Editing a minibinder against myroilysin

A tryptophan in a loop of Fusarium myroilysin offers a binder a broad aromatic surface, beside a set of strands rich in threonine and glycine. Here a 92-residue minibinder is edited against that site, with each variant built from and compared with the best design so far, the incumbent. All structures and effects on binding come from a prediction model, not from laboratory measurement.

Target sequence: MKITAFLTSALAGAVVARDSVYLVNSYKGSEISSGIAYYADGHSATGGSRPDDYVDVVHGSNIIWEGRTVKGTFGSGVSFTSSIFADAGGKQGNAWAGTGTNGFHTYNCYKGTNPNGKPWVLYTVDGWTVNVIYFCNPFN

Starting binder: QKTTVYNFNSKNMSAIEDNPEKHKEFQKMLKRFVESFRESDPDEFDPDDFVDEEIETMDMPPDVRKTFLAIRDDIKKYFRSLVAALKEMKKQ

Co-folded model of the target and the binder:
Amino acid sequence: MKITAFLTSALAGAVVARDSVYLVNSYKGSEISSGIAYYADGHSATGGSRPDDYVDVVHGSNIIWEGRTVKGTFGSGVSFTSSIFADAGGKQGNAWAGTGTNGFHTYNCYKGTNPNGKPWVLYTVDGWTVNVIYFCNPFN
Amino acid sequence: QKTTVYNFNSKNMSAIEDNPEKHKEFQKMLKRFVESFRESDPDEFDPDDFVDEEIETMDMPPDVRKTFLAIRDDIKKYFRSLVAALKEMKKQ
Repeated sequence: MKITAFLTSALAGAVVARDSVYLVNSYKGSEISSGIAYYADGHSATGGSRPDDYVDVVHGSNIIWEGRTVKGTFGSGVSFTSSIFADAGGKQGNAWAGTGTNGFHTYNCYKGTNPNGKPWVLYTVDGWTVNVIYFCNPFN
Repeated sequence: QKTTVYNFNSKNMSAIEDNPEKHKEFQKMLKRFVESFRESDPDEFDPDDFVDEEIETMDMPPDVRKTFLAIRDDIKKYFRSLVAALKEMKKQ
């Protein structure tokens, strides 16, 4: 991606990866966790890149994302809140599954994978495998 | 590290999930909600009043308004949970 060239021509509508948020369940052996991963403008999660910020929502279990508003606060002090629909767990991949906000911007959230589908590994770190459950993109 | 959970456990939100126009109008409502909350005193912001006013005043197709009226209590539960989370954000 030619970020400098596109930023120079951004007044003409350059294509740049917008920020994105991932609601994730992770494991390392028998250890499990759920968390929120943030990728800033210009940083795509494609290719297993580590997120710009991450917060554990729960450690030792996986949270139920559906039918709840879940708030996580990153080390930066910024928070993200997801509100996934109660019936989203049965949806097919990419189906609209809920919304999110950081108090300033709003996001649409989508189902990561089909029920019983192949896991979508977002990235790995220190023996942890981090799987996408829902993915959220900004909207205006 | 701070994590909070607020249940809204709304079964009838499926009524908006099946139609792109209903998605669009709900997204507009969410955007206006976040903007309105940000400009308000958190202790004076009432999500129930917000939802009622938006459904009555938002320029939306009649079939979308009918759906939002039919599931209004579930929409209120959704925004109540969001207000609880947003209030905590403002305390930080």

The binder's N-terminal strand pairs with the target's backbone from Gly67 to Thr73. Helices 1 and 2 meet the target's Trp96, and helix 2 continues across its Thr99, Thr106 and Phe139. Helix 4 lies over the target strands bearing Lys71 and Ser83. Edited residues always belong to the binder.

The first variant is Ala15→Glu, at a helix 1 position with no lasting target contact. Computed against the starting design, it is strongly negative for binding and is dropped. The model cannot place the binder reliably, so contacts offer no explanation. A larger, charged side chain may disturb the binder's own fold.

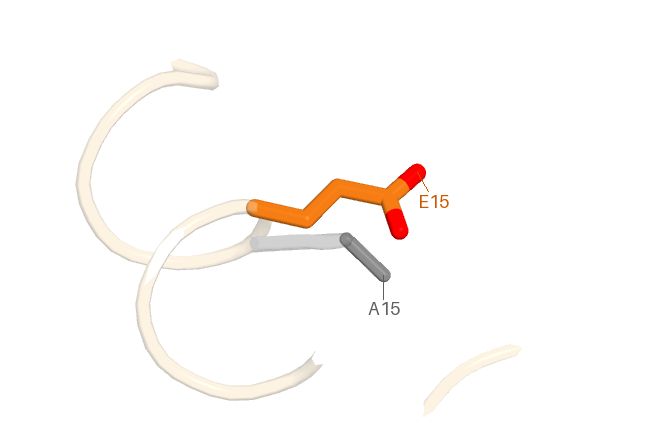
Ala15→Glu is overlaid on the earlier pose, with the old side chain gray and the new one orange; target residues, blue in close-ups, are too distant to appear. Throughout, dashed lines are the polar contacts of just the one model drawn; the text counts only contacts that most of the models share.

Phe8→Tyr + Tyr78→Arg + Ser81→His alters the loop after the strand, along with helix 4. Phe8 rests on target Gly67, Arg68 and Ser83, Tyr78 hydrogen-bonds to target Ser83 and Thr99, and Ser81 to target Thr69. This variant is predicted to bind far more loosely and is discarded. No dependable complex emerges, and the blame cannot be divided among the edits.

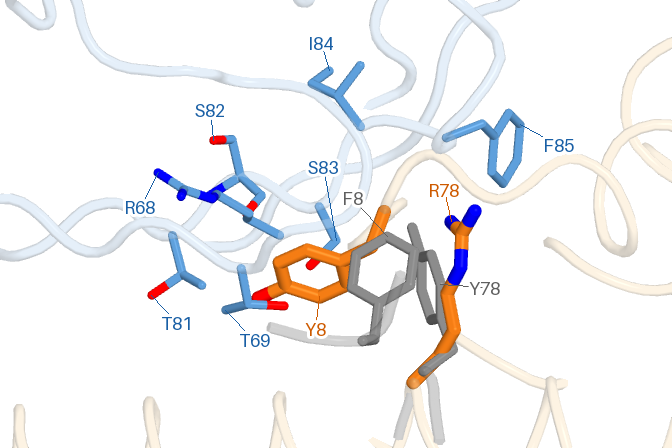
Tyr78→Arg and Phe8→Tyr are overlaid on the earlier pose near target Arg68, Ser83 and Phe85.

Glu88→Asn replaces a helix 4 residue that forms a salt bridge with target Lys71. Under this edit, predicted affinity falls sharply, so Glu88 stays. The shorter, neutral asparagine only grazes the lysine, and binder Lys2 and Asn9 lose backbone hydrogen bonds to the target. Both the lost charge pair and the looser strand pairing may contribute.

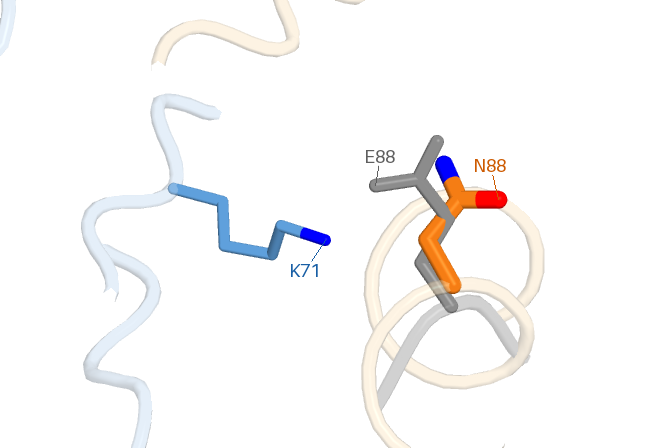
Glu88→Asn is shown with target Lys71.

Leu30→Ile reshapes a helix 2 side chain lying on target Thr99, Thr106 and Phe139. According to the model, it likely enhances binding, and the variant becomes the incumbent. Isoleucine touches Thr99 and Phe139 and adds no partner, so the contacts leave the gain unexplained.

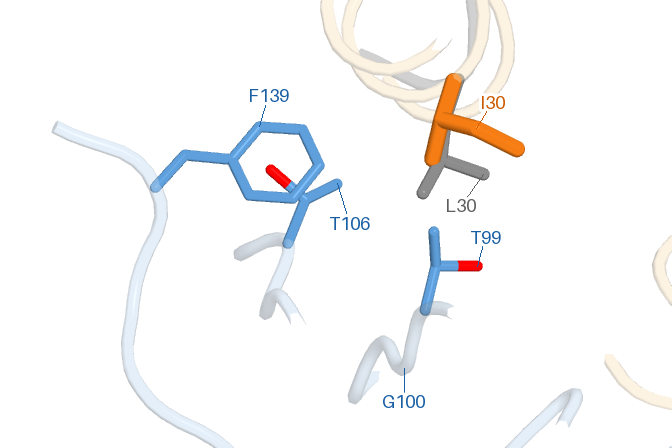
Leu30→Ile is shown with target Thr99, Thr106 and Phe139.

His23→Ala trims a helix 2 residue that, in the incumbent, leans on target Trp96 and hydrogen-bonds to it. The computed outcome is positive for binding, and the edit is carried forward. Alanine still touches the tryptophan, and binder Gln27 now reaches it too, though giving up a hydrogen bond to target Asn108. A methyl group may let the helix settle more comfortably against the ring.

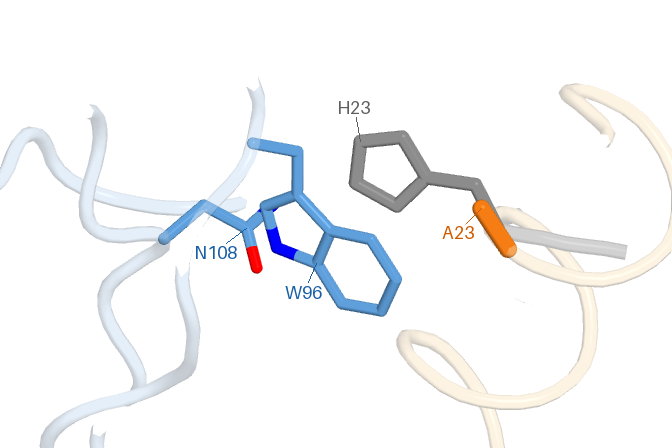
His23→Ala is shown with target Trp96 and Asn108.

Next comes Asn7→Thr + Ile30→Phe + Pro62→Asp. Asn7, in the strand, hydrogen-bonds to target Arg68, Ile30 now rests on target Thr99 and Thr106, and Pro62 lies off the interface in helix 4. The variant is predicted to bind more tightly, and all three edits join the incumbent. Thr7 only brushes the target and Asp62 stays clear, while Phe30 spreads over target Thr99, Gly100, Thr101, Thr106 and Phe139. A flat ring plausibly suits the shallow surface around a glycine, although its contribution is not isolated.

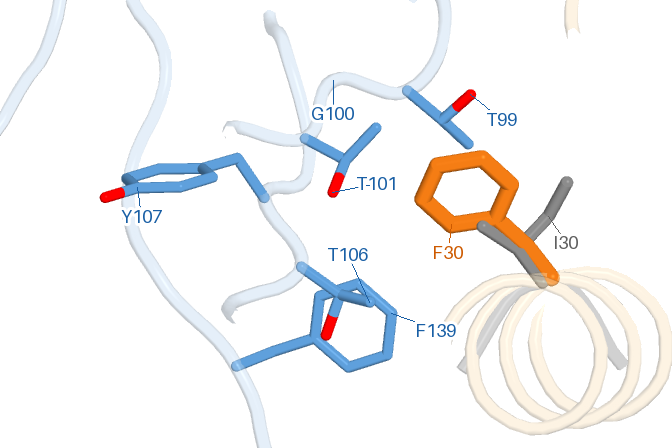
Ile30→Phe is shown with target Thr99, Gly100, Thr101, Thr106 and Phe139.

Tyr78→His changes the helix 4 residue that hydrogen-bonds to target Ser83 and Thr99 while resting against target Phe85. Modelled affinity moves downward, and the tyrosine is kept. Histidine scarcely reaches Ser83 and Thr99, probably because it is too short to put a polar group where the hydroxyl sits.

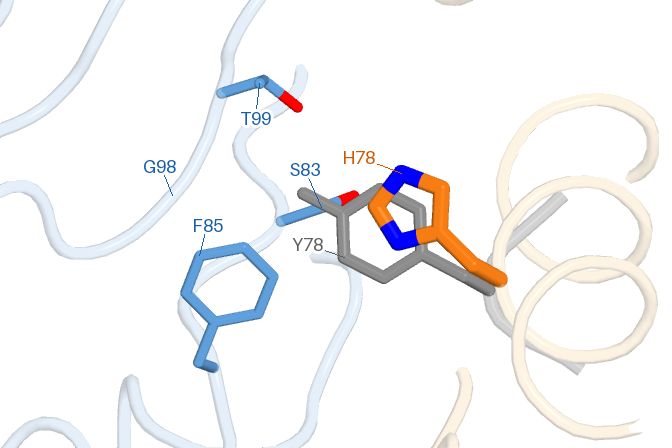
Tyr78→His is shown with target Ser83, Phe85 and Thr99.

Ala23→His restores the original residue where alanine touches target Trp96. The model indicates that this likely diminishes binding, so Ala23 remains. Histidine also lies against the tryptophan, without a hydrogen bond. The swap favors alanine in both directions, suggesting that a small side chain fits better here.

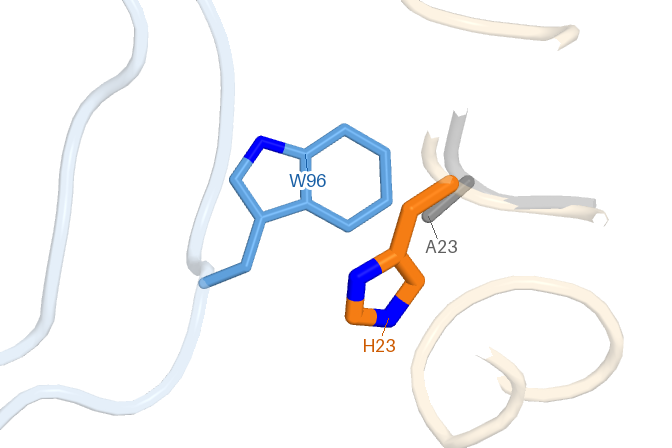
Ala23→His is shown with target Trp96.

Thr4→Ser + Ser14→Lys + Glu17→Ala edits the strand and helix 1. Thr4 pairs with the backbone of target Lys71, Ser14 skims target Asp87, and Glu17 lies on target Phe85, salt-bridged to Lys91 but near the like-charged Asp87. The computed outcome is about flat, and the incumbent stands. Ser4 keeps the backbone bond, Lys14 remains peripheral, and Ala17 touches target Phe85 and Trp96. Losing an attraction and a repulsion together may roughly balance out.

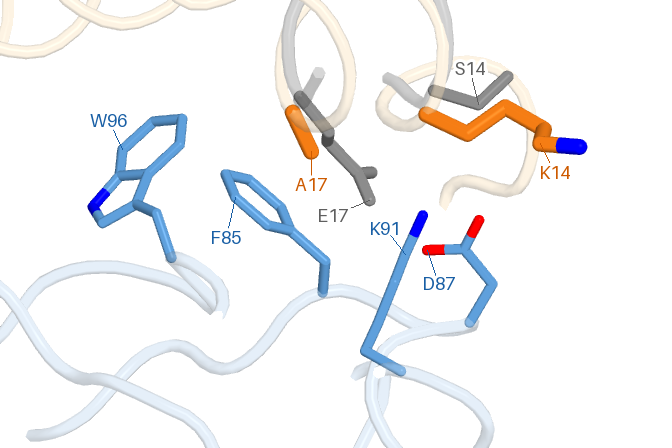
Glu17→Ala and Ser14→Lys are shown with target Phe85, Asp87, Lys91 and Trp96.

Asn9→Ala changes a loop residue that only grazes target Gly67 in the incumbent. Binding is predicted to be much looser, and the edit is rejected. Ala9 has no stable contact, while binder Val5 and Ile16 lose their hold on target Val70 and Trp96, respectively. Asparagine often stabilizes turns, so it may be positioning the strand and helix on either side.

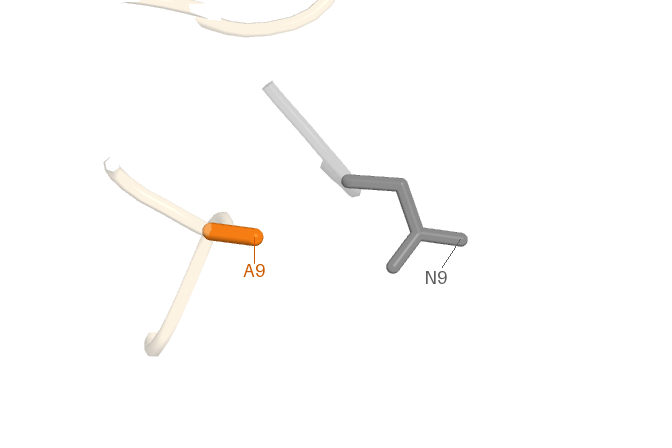
Asn9→Ala is shown with the old binder overlaid on the new pose and no target residue near enough to draw.

In Phe8→Leu + Glu17→Met + Leu86→Phe, the outgoing Phe8 touches target Gly67, Arg68 and Ser83, Glu17 meets target Phe85 and Lys91, and Leu86 in helix 4 touches target Thr101. Under these edits, expected affinity drops steeply, and none is kept. The model finds no convincing arrangement, leaving any of the three changes in shape as a possible cause.

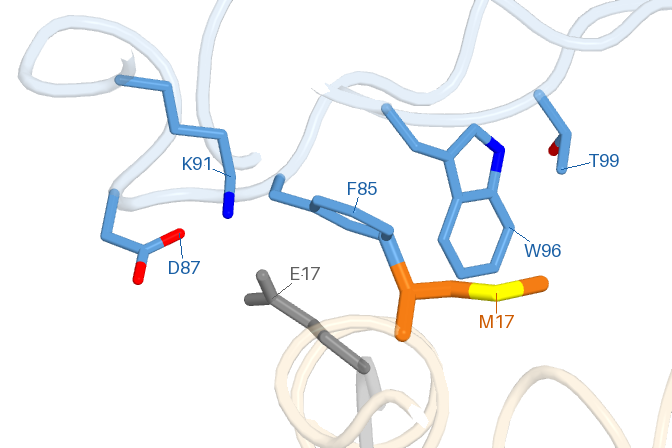
Glu17→Met is shown with target Phe85, Asp87, Lys91 and Trp96.

Thr7→Tyr + Gln27→Trp + Ala85→Glu enlarges three side chains. Thr7 skims target Gly67 and Arg68, Gln27 in helix 2 meets target Trp96, Asn108 and Phe139, and the backbone of Ala85 in helix 4 hydrogen-bonds to target Lys71. By the model's account, the combination likely diminishes binding greatly, and it is set aside. No reliable placement results. Crowding is plausible but cannot be traced to one edit.

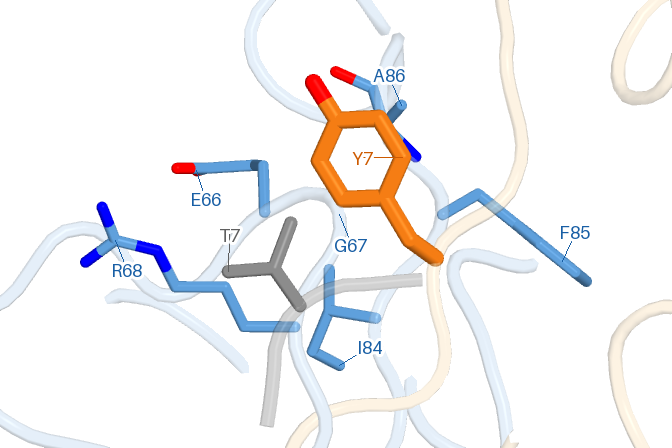
Thr7→Tyr is overlaid on the earlier pose near target Glu66, Gly67 and Arg68.

Tyr78→Arg now appears alone, replacing the ring that meets target Ser83, Phe85 and Thr99. Computed against the incumbent, it is strongly negative for binding, so Tyr78 stays. The complex has no trustworthy geometry. Arginine has reach, but a flexible, charged chain apparently cannot substitute for a rigid ring tipped with a hydroxyl. This edit could also account for the result of the earlier combination containing it.

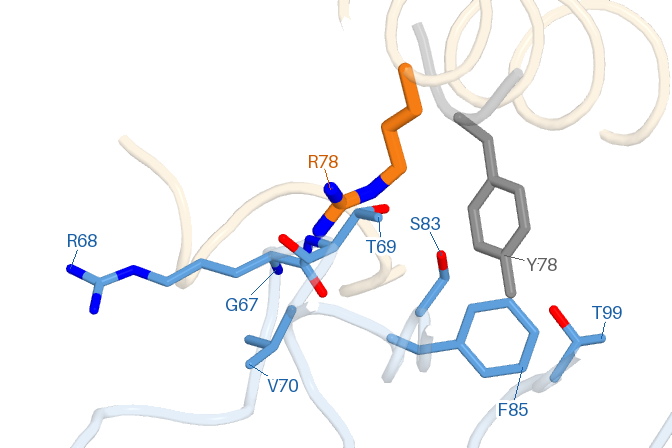
Tyr78→Arg is overlaid on the earlier pose near target Arg68, Ser83, Phe85 and Thr99.

In Lys2→Asn + Ser14→Val + Ala85→Trp, the outgoing N-terminal Lys2 touches target Val55 and pairs with the backbone of Thr73, Ser14 skims target Asp87, and Ala85 bonds to target Lys71. The variant is predicted to bind more loosely and is dropped. Trp85 finds target Thr69, Lys71 and Thr81, and Val14 stays marginal, but Asn2 disengages and binder Thr3 and Val5 lose contacts. Fraying of the strand may outweigh anything the new ring adds.

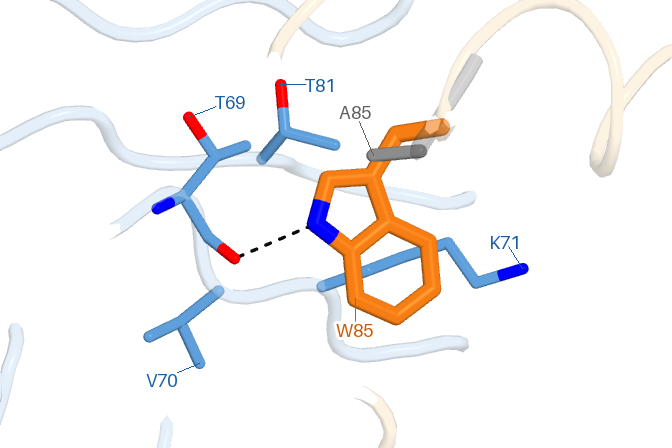
Ala85→Trp is shown with target Thr69, Lys71 and Thr81.

Gln27→Ser shortens a residue that touches target Trp96 and Phe139 and, in this incumbent, hydrogen-bonds to Asn108. Predicted affinity hardly moves, and Gln27 is retained. Serine preserves the Asn108 bond and the Phe139 contact, which may be all this position needs.

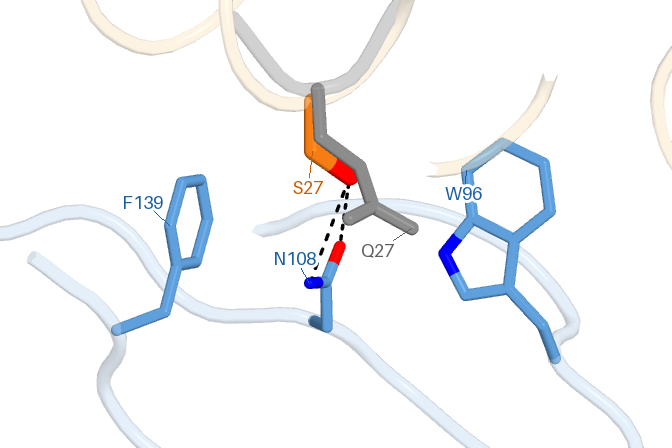
Gln27→Ser is shown with target Trp96, Asn108 and Phe139.

Glu17→Met, on its own, replaces the acid beside target Phe85, Asp87 and Lys91. The model says it likely weakens binding severely, so Glu17 remains. There is no credible complex to inspect. The missing salt bridge seems an insufficient reason, since the variant containing Ala17 holds level without it. A long hydrophobic chain may be poorly suited to this partly charged patch.

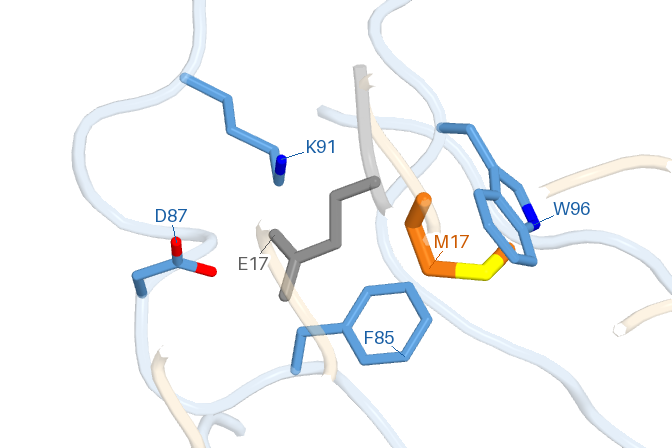
Glu17→Met is overlaid on the earlier pose near target Phe85, Asp87, Lys91 and Trp96.

Ala85→Ser adds a hydroxyl where the binder's backbone bonds to target Lys71. The computed effect on binding is roughly neutral, and the incumbent is unchanged. Serine hydrogen-bonds to target Thr81 instead, while binder Thr3 loses its bond to target Asp56. This looks like an even trade of polar contacts.

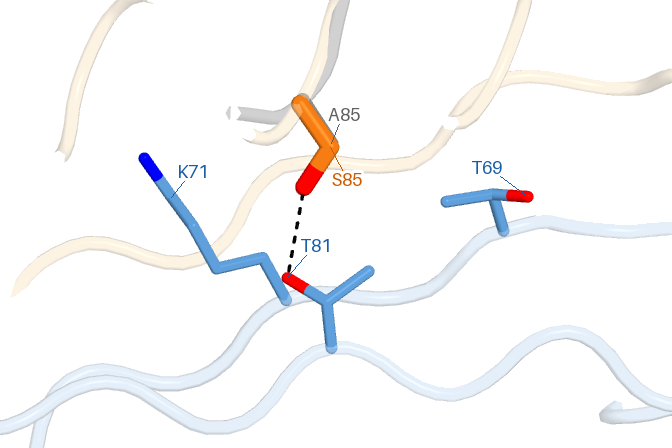
Ala85→Ser is shown with target Thr69, Lys71 and Thr81.

Glu17→Ile + Phe30→Val + Lys31→Arg edits helices 1 and 2. Glu17 meets target Phe85 and Lys91, Phe30 covers the patch around target Gly100, and Lys31 touches target Thr106, Phe139 and Asn140. Looser binding is predicted, and the edits are not adopted. Ile17 only grazes target Trp96, Val30 keeps just Thr99, and Arg31 just Phe139. Reduced coverage is a likely reason, shared in unknown proportions.

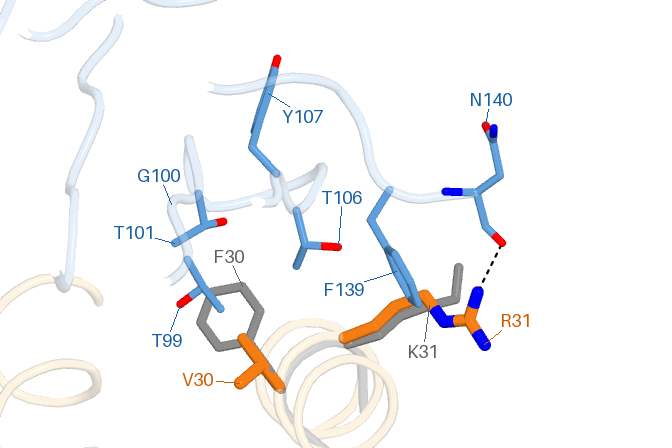
Phe30→Val and Lys31→Arg are shown with target Thr99, Thr106, Phe139 and Asn140.

Leu82→Val shortens a helix 4 residue in light contact with target Thr69, Thr81 and Ser83. Under this edit, modelled affinity stays about the same, and Leu82 is kept. Valine brushes target Thr69, Ser83 and Thr101 just as lightly, suggesting that neither side chain bears much of the interface.

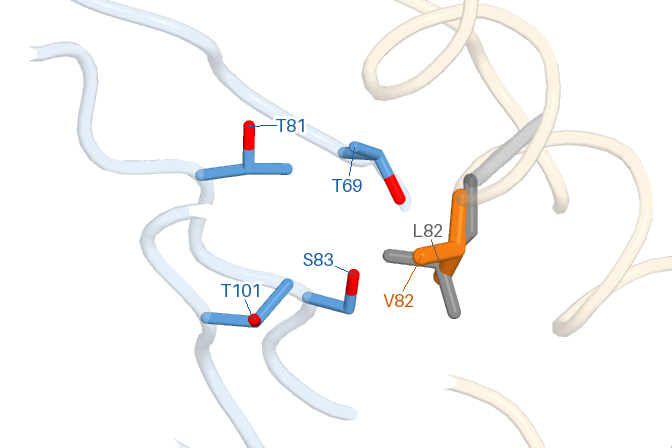
Leu82→Val is shown with target Thr69, Thr81, Ser83 and Thr101.

The best design overall carries Asn7→Thr + His23→Ala + Leu30→Phe + Pro62→Asp, with position 30 reached by way of isoleucine. It is predicted to bind far better than the start, and its interface is modelled with confidence.

Final binder: QKTTVYTFNSKNMSAIEDNPEKAKEFQKMFKRFVESFRESDPDEFDPDDFVDEEIETMDMPDDVRKTFLAIRDDIKKYFRSLVAALKEMKKQ

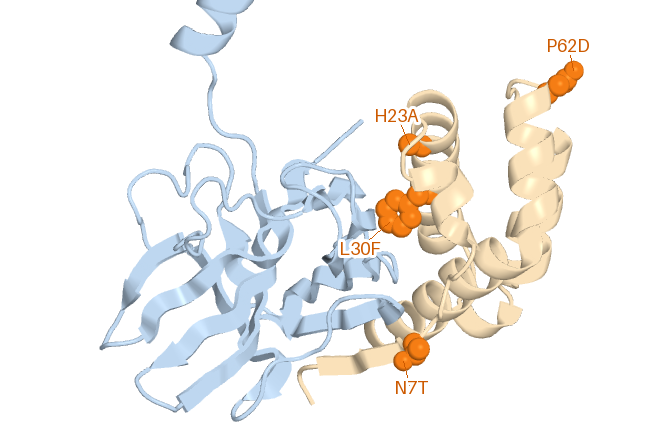
The whole final complex shows the target in pale blue and the binder in pale orange, with side chains that differ from the start as orange spheres.

Against this target, the predictions favor a binder whose N-terminal strand stays paired along target Gly67 to Thr73, followed by a loop that keeps Asn9. Phe8 is prudent to retain, though it is only changed alongside other edits. On helix 2, they favor a small residue at position 23 against target Trp96, a hydrogen-bonding glutamine or serine at 27 for target Asn108, and probably a broad aromatic ring at 30 over target Thr99 to Thr101. On helix 4, they favor tyrosine at 78, bridging target Ser83 and Thr99, accept leucine or valine at 82, and accept alanine or serine at 85. Glutamate is preferred to asparagine at 88, although its salt bridge to target Lys71 is absent from the final model.

The predictions argue against histidine or arginine at binder position 78, methionine at 17, and glutamate at 15, and they caution against enlarging several interface residues at once. They also favor care with residues such as Asn9 and Ala15, which have little or no contact with the target but may hold the binding surface in shape.